Engineer: The target is a nuclear transport factor 2 family protein from Alphaproteobacteria, possibly just one domain of it, and the site combines helices, strands and loops.

Target sequence: MTASGYITRACAGAAIMASFLTIGSIAHDAKMEALEAANIKKAIYCMDLLENKLDVDKAAEECFGEPYIQHHPRLEDGRDAVIALFRARAKKYPHYSAHIVRSSASGDLVWLHMHVKRSPEERGGAAVNIFRMKDGKMVEHWGVAMPVPETSKNDNGMF

Starting minibinder: MSEEKRKLIESLKRIEKSLEEFVEESERKGNLGPVPGGFYTDYEDMKDVLEEVKERLAELESE

Co-folded model of the target and the binder:
């Protein structure tokens, strides 16, 4: 038995192990992509409840997890403060609307790029809302927003 | 009163106090508009939340 025999068996063993590692990586990536897609779908459903249907009671039950971590500087942590915000908003702006222009996910985070309006007549605002998802519920939030101005230096719009 | 209701009342009272402090500070300083940079959540939004919290507390405590 010569070095050729060892090389042949070693190459076959390496190829088998490489195949198992490749299959495992593909399966992990597919599982993560499925989770991300499910999280995007749930986040869109929840924001539709909160900002289009204005069904805050249903969203409180189906959408907010515990604990809930808030990064809005004027709201406390916990579900009660953010639910109070959405209740107040629904009461004051019964024609509130939100259009989700695009979305993305990375791991357990979802980004929603949104055009929001407090009434049909206003130009509204551009918002990015970021949610951490756990077990199909929102458990953490970051957000930024700016108004849609009357004029622009370009003709592309803000969306 | 249930444990869940008691916890909610305690939570809303803490939120009420925090929002009252923000609203009072904003009125005292004349900071009644949006901050530079255009963050949502300004004086009017938090005043609306404060009013909702007060109404919710009144409802819960009358049950």
């Amino acid at each position: 038995m010569t070095a050729s025999g060892y090389i042949t068996r070693a190459c076959a063993g390496a190829a088998i192990m490489a195949s198992f590692l490749t299959i495992g990586s593909i399966a992990h990536d597919a599982k993560m992509e499925a989770l991300e897609a499910a999280n995007i779908k749930k986040a869109i459903y929840c924001m539709d409840l909160l900002e289009n249907k204005l069904d805050v009671d249903k969203a409180a039950e189906e959408c907010f997890g515990e604990p809930y971590i808030q990064h809005h500087p004027r709201l406390e942590d916990g579900r009660d403060a953010v639910i109070a915000l959405f209740r107040a908003r629904a009461k004051k702006y019964p024609h509130y609307s939100a259009h989700i222009v695009r979305s993305s996910a990375s791991g357990d985070l979802v980004w929603l790029h949104m055009h929001v309006k407090r009434s049909p007549e206003e130009r509204g605002g551009a918002a990015v809302n970021i949610f951490r998802m756990k077990d199909g519920k929102m458990v953490e939030h970051w957000g930024v927003a700016m108004p849609v101005p009357e004029t622009s230096k370009n003709d592309n719009g803000m969306f | 009163m249930s444990e869940e209701k008691r916890k909610l009342i305690e939570s809303l009272k803490r939120i009420e106090k925090s929002l009252e402090e923000f609203v009072e500070e904003s009125e005292r300083k004349g900071n009644l508009g949006p901050v530079p940079g255009g963050f949502y959540t300004d004086y009017e939004d938090m005043k609306d939340v404060l009013e909702e919290v007060k109404e919710r507390l009144a409802e819960l405590e009358s049950e």

How does the binder sit?

Analyst: Its two helices lie against the target's Arg74 to Lys92 stretch, and the loop between them reaches the strand carrying target Ala145. Every structure here is computed rather than measured, as is every verdict on whether binding rises, falls or holds.

Engineer: Binder loop residue Thr41 has no steady target contact. Is T41V predicted to hurt or help binding?

Analyst: Neither, so the starting design remains the current lead. Valine packs against target His72 and Leu75, and its backbone hydrogen-bonds to Arg74. Losses elsewhere, including binder Arg14's salt bridge to target Glu76, may offset that.

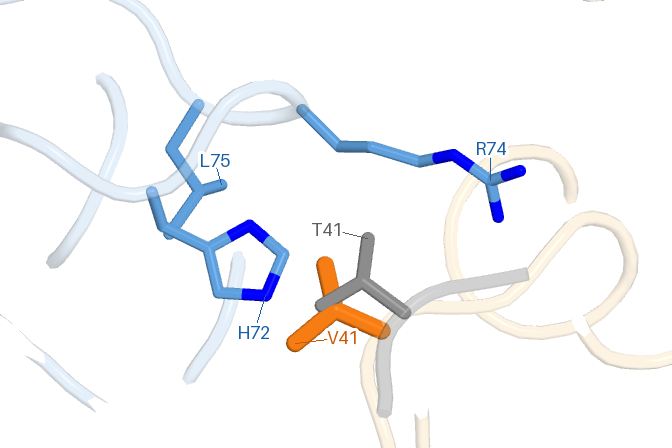
T41V beside target His72, Arg74 and Leu75, with the old side chain gray, the new one orange and target residues blue. Dashes in these pictures mark polar contacts in a single prediction; the text follows the consensus of the predictions, so the two can differ.

Engineer: Should Y40M+E52P go into affinity maturation? Binder Tyr40, in the loop, touches target Ala145. Glu52, in the second helix, rests on target Arg87 and Ala88 and pairs with Lys91.

Analyst: No; predicted binding falls sharply, and no reliable arrangement emerges. Proline probably disrupts the helix as well as removing the charge, though either edit could be responsible.

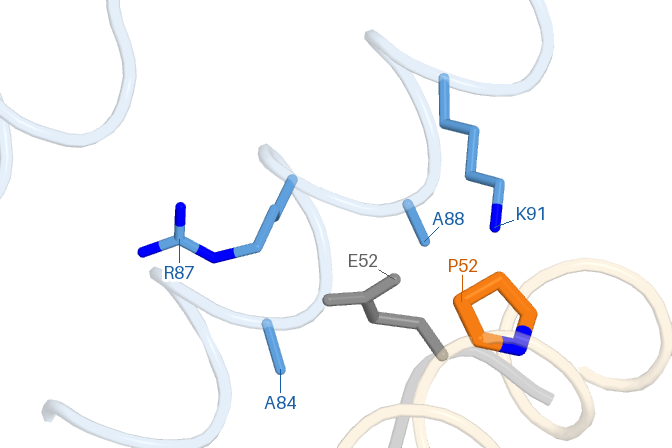
E52P with target Ala84, Arg87, Ala88 and Lys91.

Engineer: Neither Pro36 nor Asp42 in the binder's loop holds a steady contact. What consequence does P36S+D42T have?

Analyst: Predicted binding becomes stronger, making this the current lead. Ser36 only grazes target Pro73, Val144 and Ala145, and Thr42 grazes Arg118. The binder shifts, however, bringing its Ile15 and Ser18 onto target Glu76. A better-seated loop may explain the gain, but the edits can't be separated.

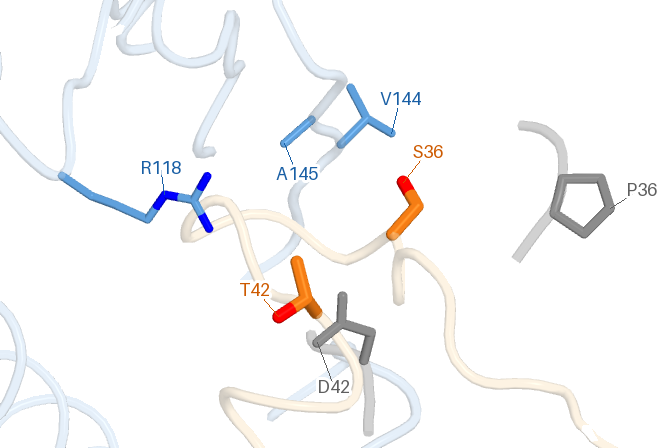
P36S+D42T with target Arg118, Val144 and Ala145.

Engineer: Assume L19M+F39I. Binder Leu19, in the first helix, brushes target Arg74. Loop residue Phe39 fills a pocket including target Met47, Leu75, Val82, Leu85, Phe86 and Phe131. Is binding predicted to drop?

Analyst: Yes, steeply. Met19 still brushes Arg74, while Ile39 keeps only Leu85. The short, branched side chain probably leaves that greasy pocket underfilled, although it isn't tested alone.

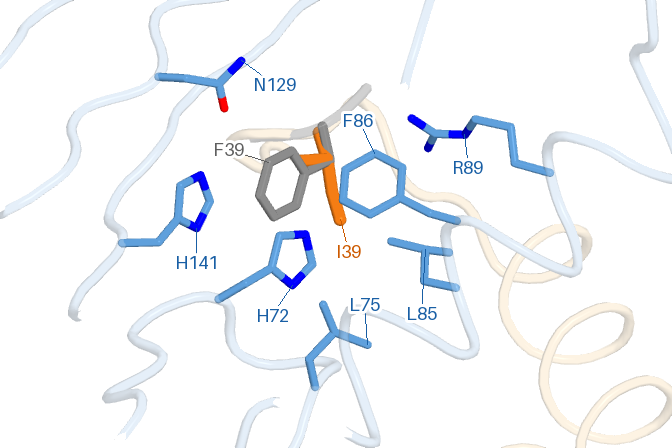
F39I with target Leu75, Leu85, Phe86 and His141.

Engineer: Tell me whether D48P+V53L affects binding. In the binder's second helix, Asp48 forms a salt bridge with target Lys92, and Val53 lightly touches Ala84.

Analyst: It seems to: predicted binding weakens greatly, with no dependable placement. Proline lacks both the charge and the backbone hydrogen a helix needs, so it is the likelier cause.

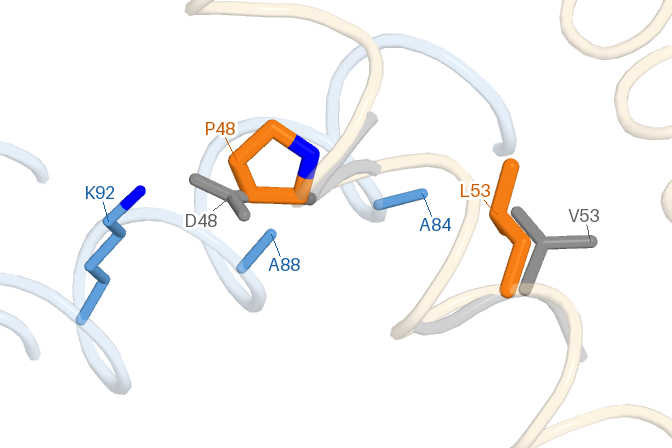
D48P+V53L laid onto the earlier pose, with target Ala84, Ala88 and Lys92.

Engineer: Binder Tyr40 now lies across target Val116, Arg118, Gly124, Gly125 and Ala145 to Pro147, hydrogen-bonding to Gly124's backbone. Asp48 pairs with target Lys92. Up, down or flat after Y40E+D48Y?

Analyst: Down, in the prediction. The binder shifts, and Glu40 instead bonds with target Arg89 and Tyr96. Tyr48 touches Lys92 without a salt bridge. The new polar contacts apparently can't replace the broad ring packing and the old charge pair.

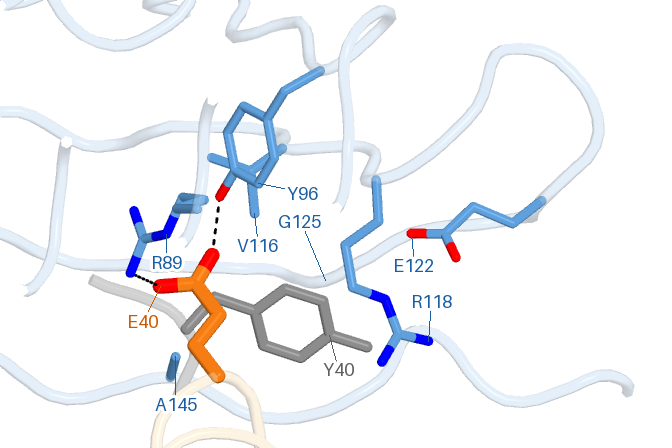
Y40E with target Arg89, Tyr96, Val116 and Ala145.

Engineer: Does L19K+F39M hurt or help? Binder Leu19 skims target Arg74, and Phe39 occupies the hydrophobic pocket.

Analyst: Neither, as predicted, so the current lead stays. In a shifted pose, Lys19 pairs with target Glu76 and hydrogen-bonds to Arg74's backbone, while Met39 moves to Gly124, Gly125 and Pro147. Those contacts may compensate for leaving the pocket, so Phe39 is not indispensable in every arrangement.

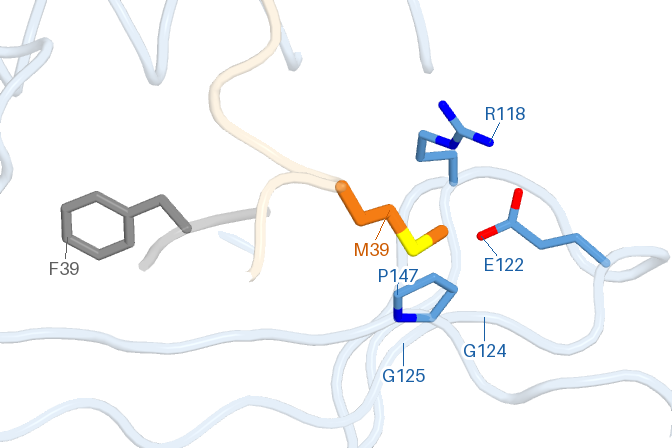
F39M with the old binder laid onto the new pose, near target Gly124, Gly125 and Pro147.

Engineer: Binder loop residue Val35 sits against target His72 and Arg74. Should V35W go into affinity maturation?

Analyst: No; it is predicted to undermine binding badly. Tryptophan finds no steady contact, and the binder moves, losing the backbone bond from its Gly38 to target Gly143. The ring is probably too bulky for the way this loop sits.

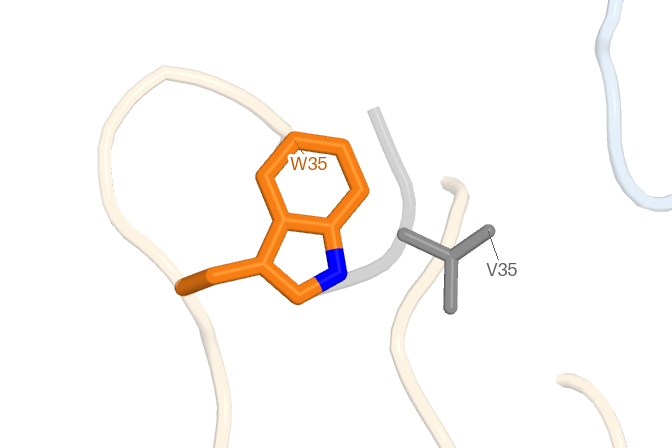
V35W with the old binder laid onto the new pose and no target residue close enough to draw.

Engineer: Binder Gly37 lies lightly against target His72, Pro73 and the His141 to Val144 strand. What follows from G37N?

Analyst: Predicted binding becomes much weaker. Asn37 merely grazes target Ala145 and Pro147, and the displaced binder loses its Val35 contacts and Gly38's strand bond. Glycine likely permits a close approach or backbone bend that asparagine cannot.

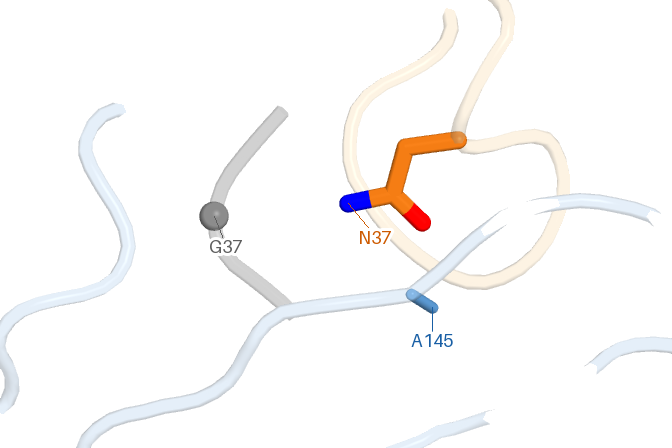
G37N with the old binder laid onto the new pose, near target Ala145.

Engineer: Binder Val49, in the second helix, touches target Ala84 and Leu85. With V49M, is binding predicted to drop?

Analyst: No, it's predicted to rise, and this becomes the current lead. Methionine keeps those contacts and reaches target Leu75 and Ala81, while binder Asp45 gains a salt bridge to target Arg89. The longer, flexible side chain probably fills this hydrophobic patch better.

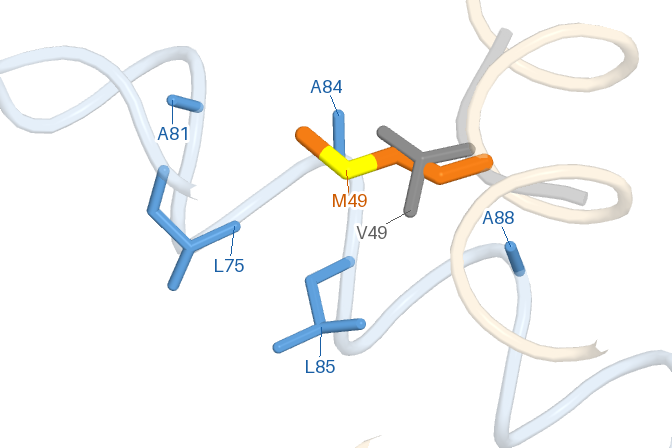
V49M with target Leu75, Ala81, Ala84 and Leu85.

Engineer: Does E52D affect binding? Binder Glu52 lies on target Arg87 and Ala88 and pairs with Lys91.

Analyst: It seems to: modelled binding weakens markedly. Aspartate retains Ala88 and the salt bridge but loses Arg87, and binder Arg14 loses target Glu76. Reach apparently matters alongside charge, though these modest changes don't fully explain so large a fall.

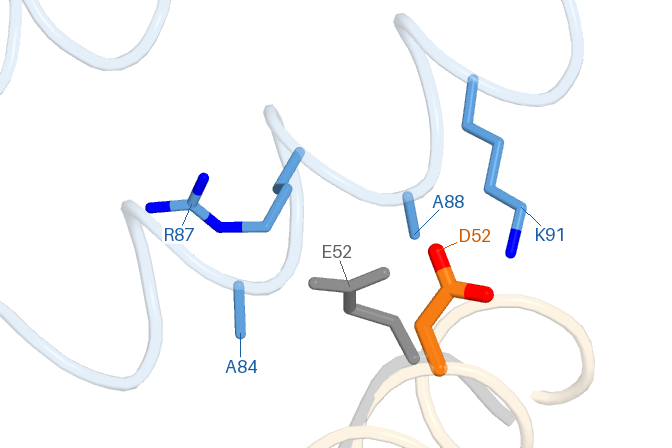
E52D with target Arg87, Ala88 and Lys91.

Engineer: Binder Lys29, in the first helix, and Leu32, in the loop, have no steady target contacts. Up, down or flat after K29S+L32K?

Analyst: Up, by prediction, so both join the current lead. Ser29 holds no steady contact and Lys32 just brushes target Arg74. The effect may be indirect: binder Ser36 gains a backbone bond to target His72, and Val35 trades target Arg74 for Pro147.

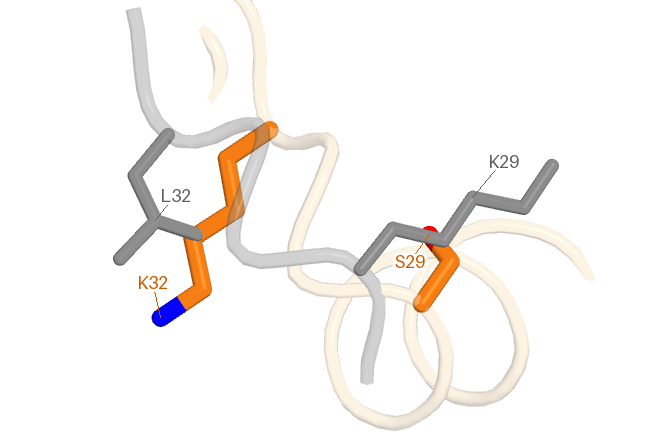
K29S+L32K, with no target residue close enough to draw.

Engineer: Binder Val35 now rests on target Ala145 and Pro147, and Met46, in the second helix, on Arg74. Does V35A+M46A hurt or help?

Analyst: It hurts predicted binding severely. Ala35 only grazes target Arg118, Ala46 has no steady partner, and the loop loses backbone bonds to target His72 and Ala145. Trimming both side chains probably removes packing that steadies the loop.

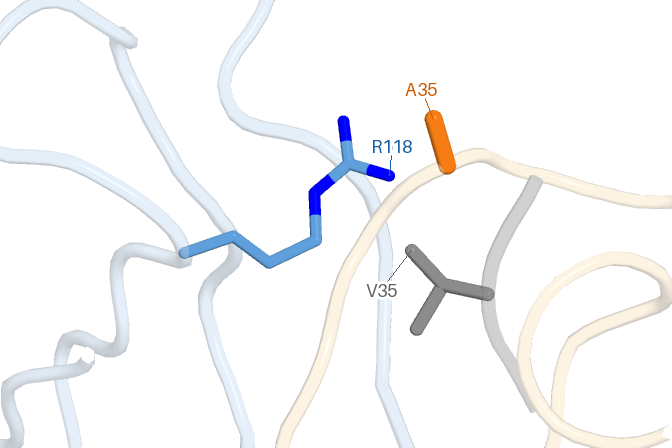
V35A with the old binder laid onto the new pose, near target Arg118.

Engineer: Should G38K+D48N go forward? Binder Gly38 makes backbone bonds to target His72 and Gly143, and Asp48 pairs with Lys92.

Analyst: No; predicted binding suffers greatly, and no convincing complex forms. Lysine may not fit where the backbones meet, and asparagine gives up the charge. Their shares can't be told apart.

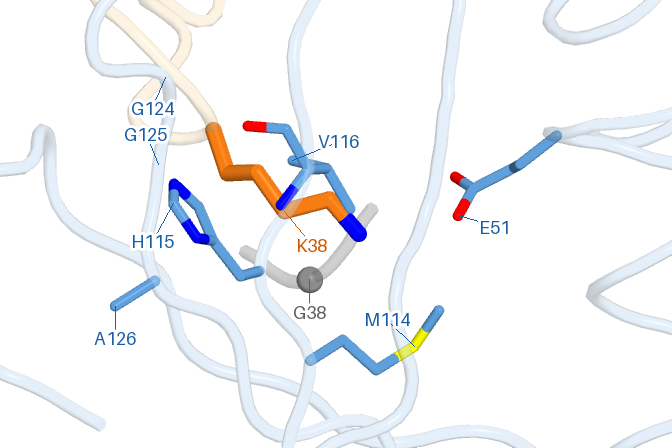
G38K laid onto the earlier pose, with target Glu51, Met114, Val116 and Gly125.

Engineer: Binder Gly37 now bonds backbone to backbone with target Ala145, and Tyr40 covers the patch from Val116 across to Pro147. What is the consequence of G37S+Y40A?

Analyst: Predicted binding becomes far weaker. The binder shifts, leaving Ser37 brushing target Arg118 and Pro147, and Ala40 brushing Arg89. Loop bonds to target His72 disappear. Crowding at the glycine and removal of the ring could both contribute.

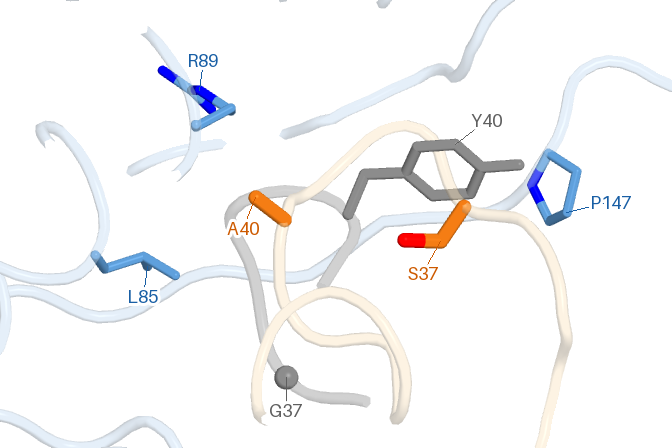
G37S+Y40A with the old binder laid onto the new pose, near target Leu85, Arg89 and Pro147.

Engineer: Binder Phe22, in the first helix, leans on target Arg74. Assuming F22R, is binding predicted to drop?

Analyst: Yes, heavily. Arginine still touches Arg74 and even adds a salt bridge to target Glu76 and a bond to Pro73's backbone. But the binder's loop loses its hold on target His72, Ala145 and Pro147. The aromatic ring may help position that loop, and it avoids putting like charges together.

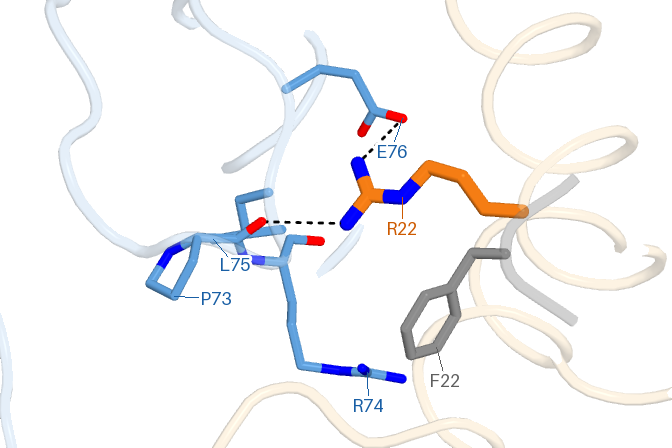
F22R with target Pro73, Arg74, Leu75 and Glu76.

Engineer: Tell me whether V35M+Y40T affects binding. Both binder residues contact target Ala145 and Pro147, with Tyr40 extending to Val116 and Gly124.

Analyst: It seems to: predicted binding weakens. The pose changes, Met35 has no steady contact, and Thr40 offers just a backbone bond to target Arg89. Threonine is probably too small to cover the tyrosine's patch, though methionine may contribute.

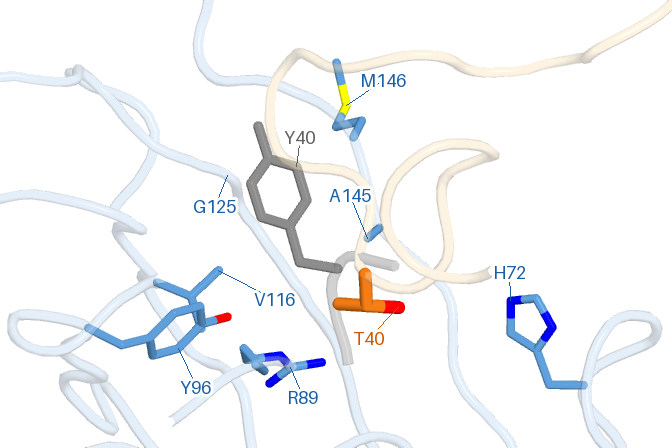
Y40T with target Arg89, Val116, Gly125 and Ala145.

Engineer: Up, down or flat after Y40K+D48E? Binder Tyr40 spans that same patch, and Asp48 pairs with target Lys92.

Analyst: Far down, in the prediction, with no trustworthy pose. Glutamate preserves the negative charge, so I suspect the lysine, which replaces a flat ring with a positive chain near target Arg118. Neither edit is isolated.

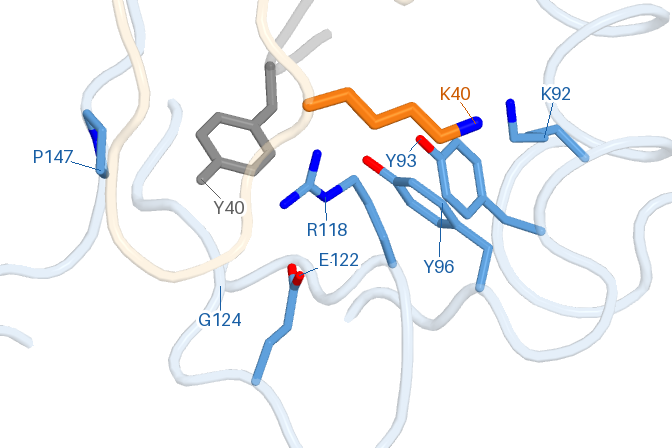
Y40K laid onto the earlier pose, with target Tyr96, Arg118, Gly124 and Pro147.

Engineer: Which design is best overall?

Analyst: The one carrying K29S+L32K+P36S+D42T+V49M. It is predicted to bind far better than the start, with a confidently modelled interface.

Final sequence: MSEEKRKLIESLKRIEKSLEEFVEESERSGNKGPVSGGFYTTYEDMKDMLEEVKERLAELESE

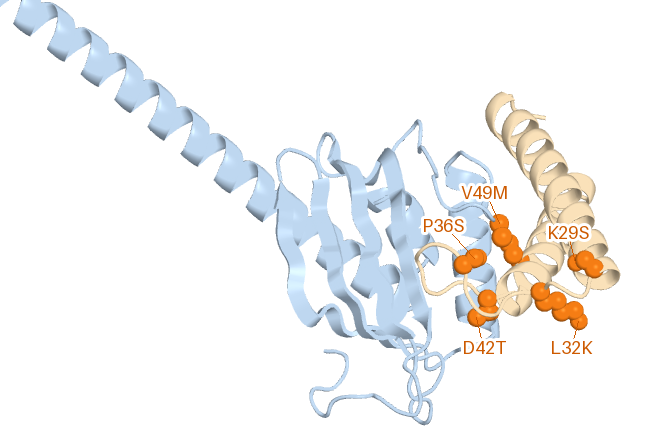
The final complex, with the target pale blue, the binder pale orange and side chains that differ from the start as orange spheres.

Engineer: So what does this target want from a binder?

Analyst: The predictions favor a loop that lies close enough for backbone bonds to target His72, Gly143 and Ala145. On the binder, that means compact Val35 and glycines at 37 and 38. Phe39 fills the hydrophobic pocket, although a methionine design holds level in another pose, and Tyr40 covers the neighbouring patch. The evidence for 38, 39 and 40 comes only from paired edits.

On the binder's first helix, they favor aromatic Phe22 against target Arg74, with Ile15 and Ser18 meeting Glu76. On the second, they favor long, hydrophobic Met49 against target Leu75, Ala81, Ala84 and Leu85. Around it, binder Asp45, Asp48, Glu52 and Glu55 face the target's positive Arg89, Lys91 and Lys92, with glutamate's full length preferred at 52.

They disfavor prolines in that helix, bulk at 35 or 37, and trading the aromatic rings at 22 or 40 for charge, even when a new salt bridge appears.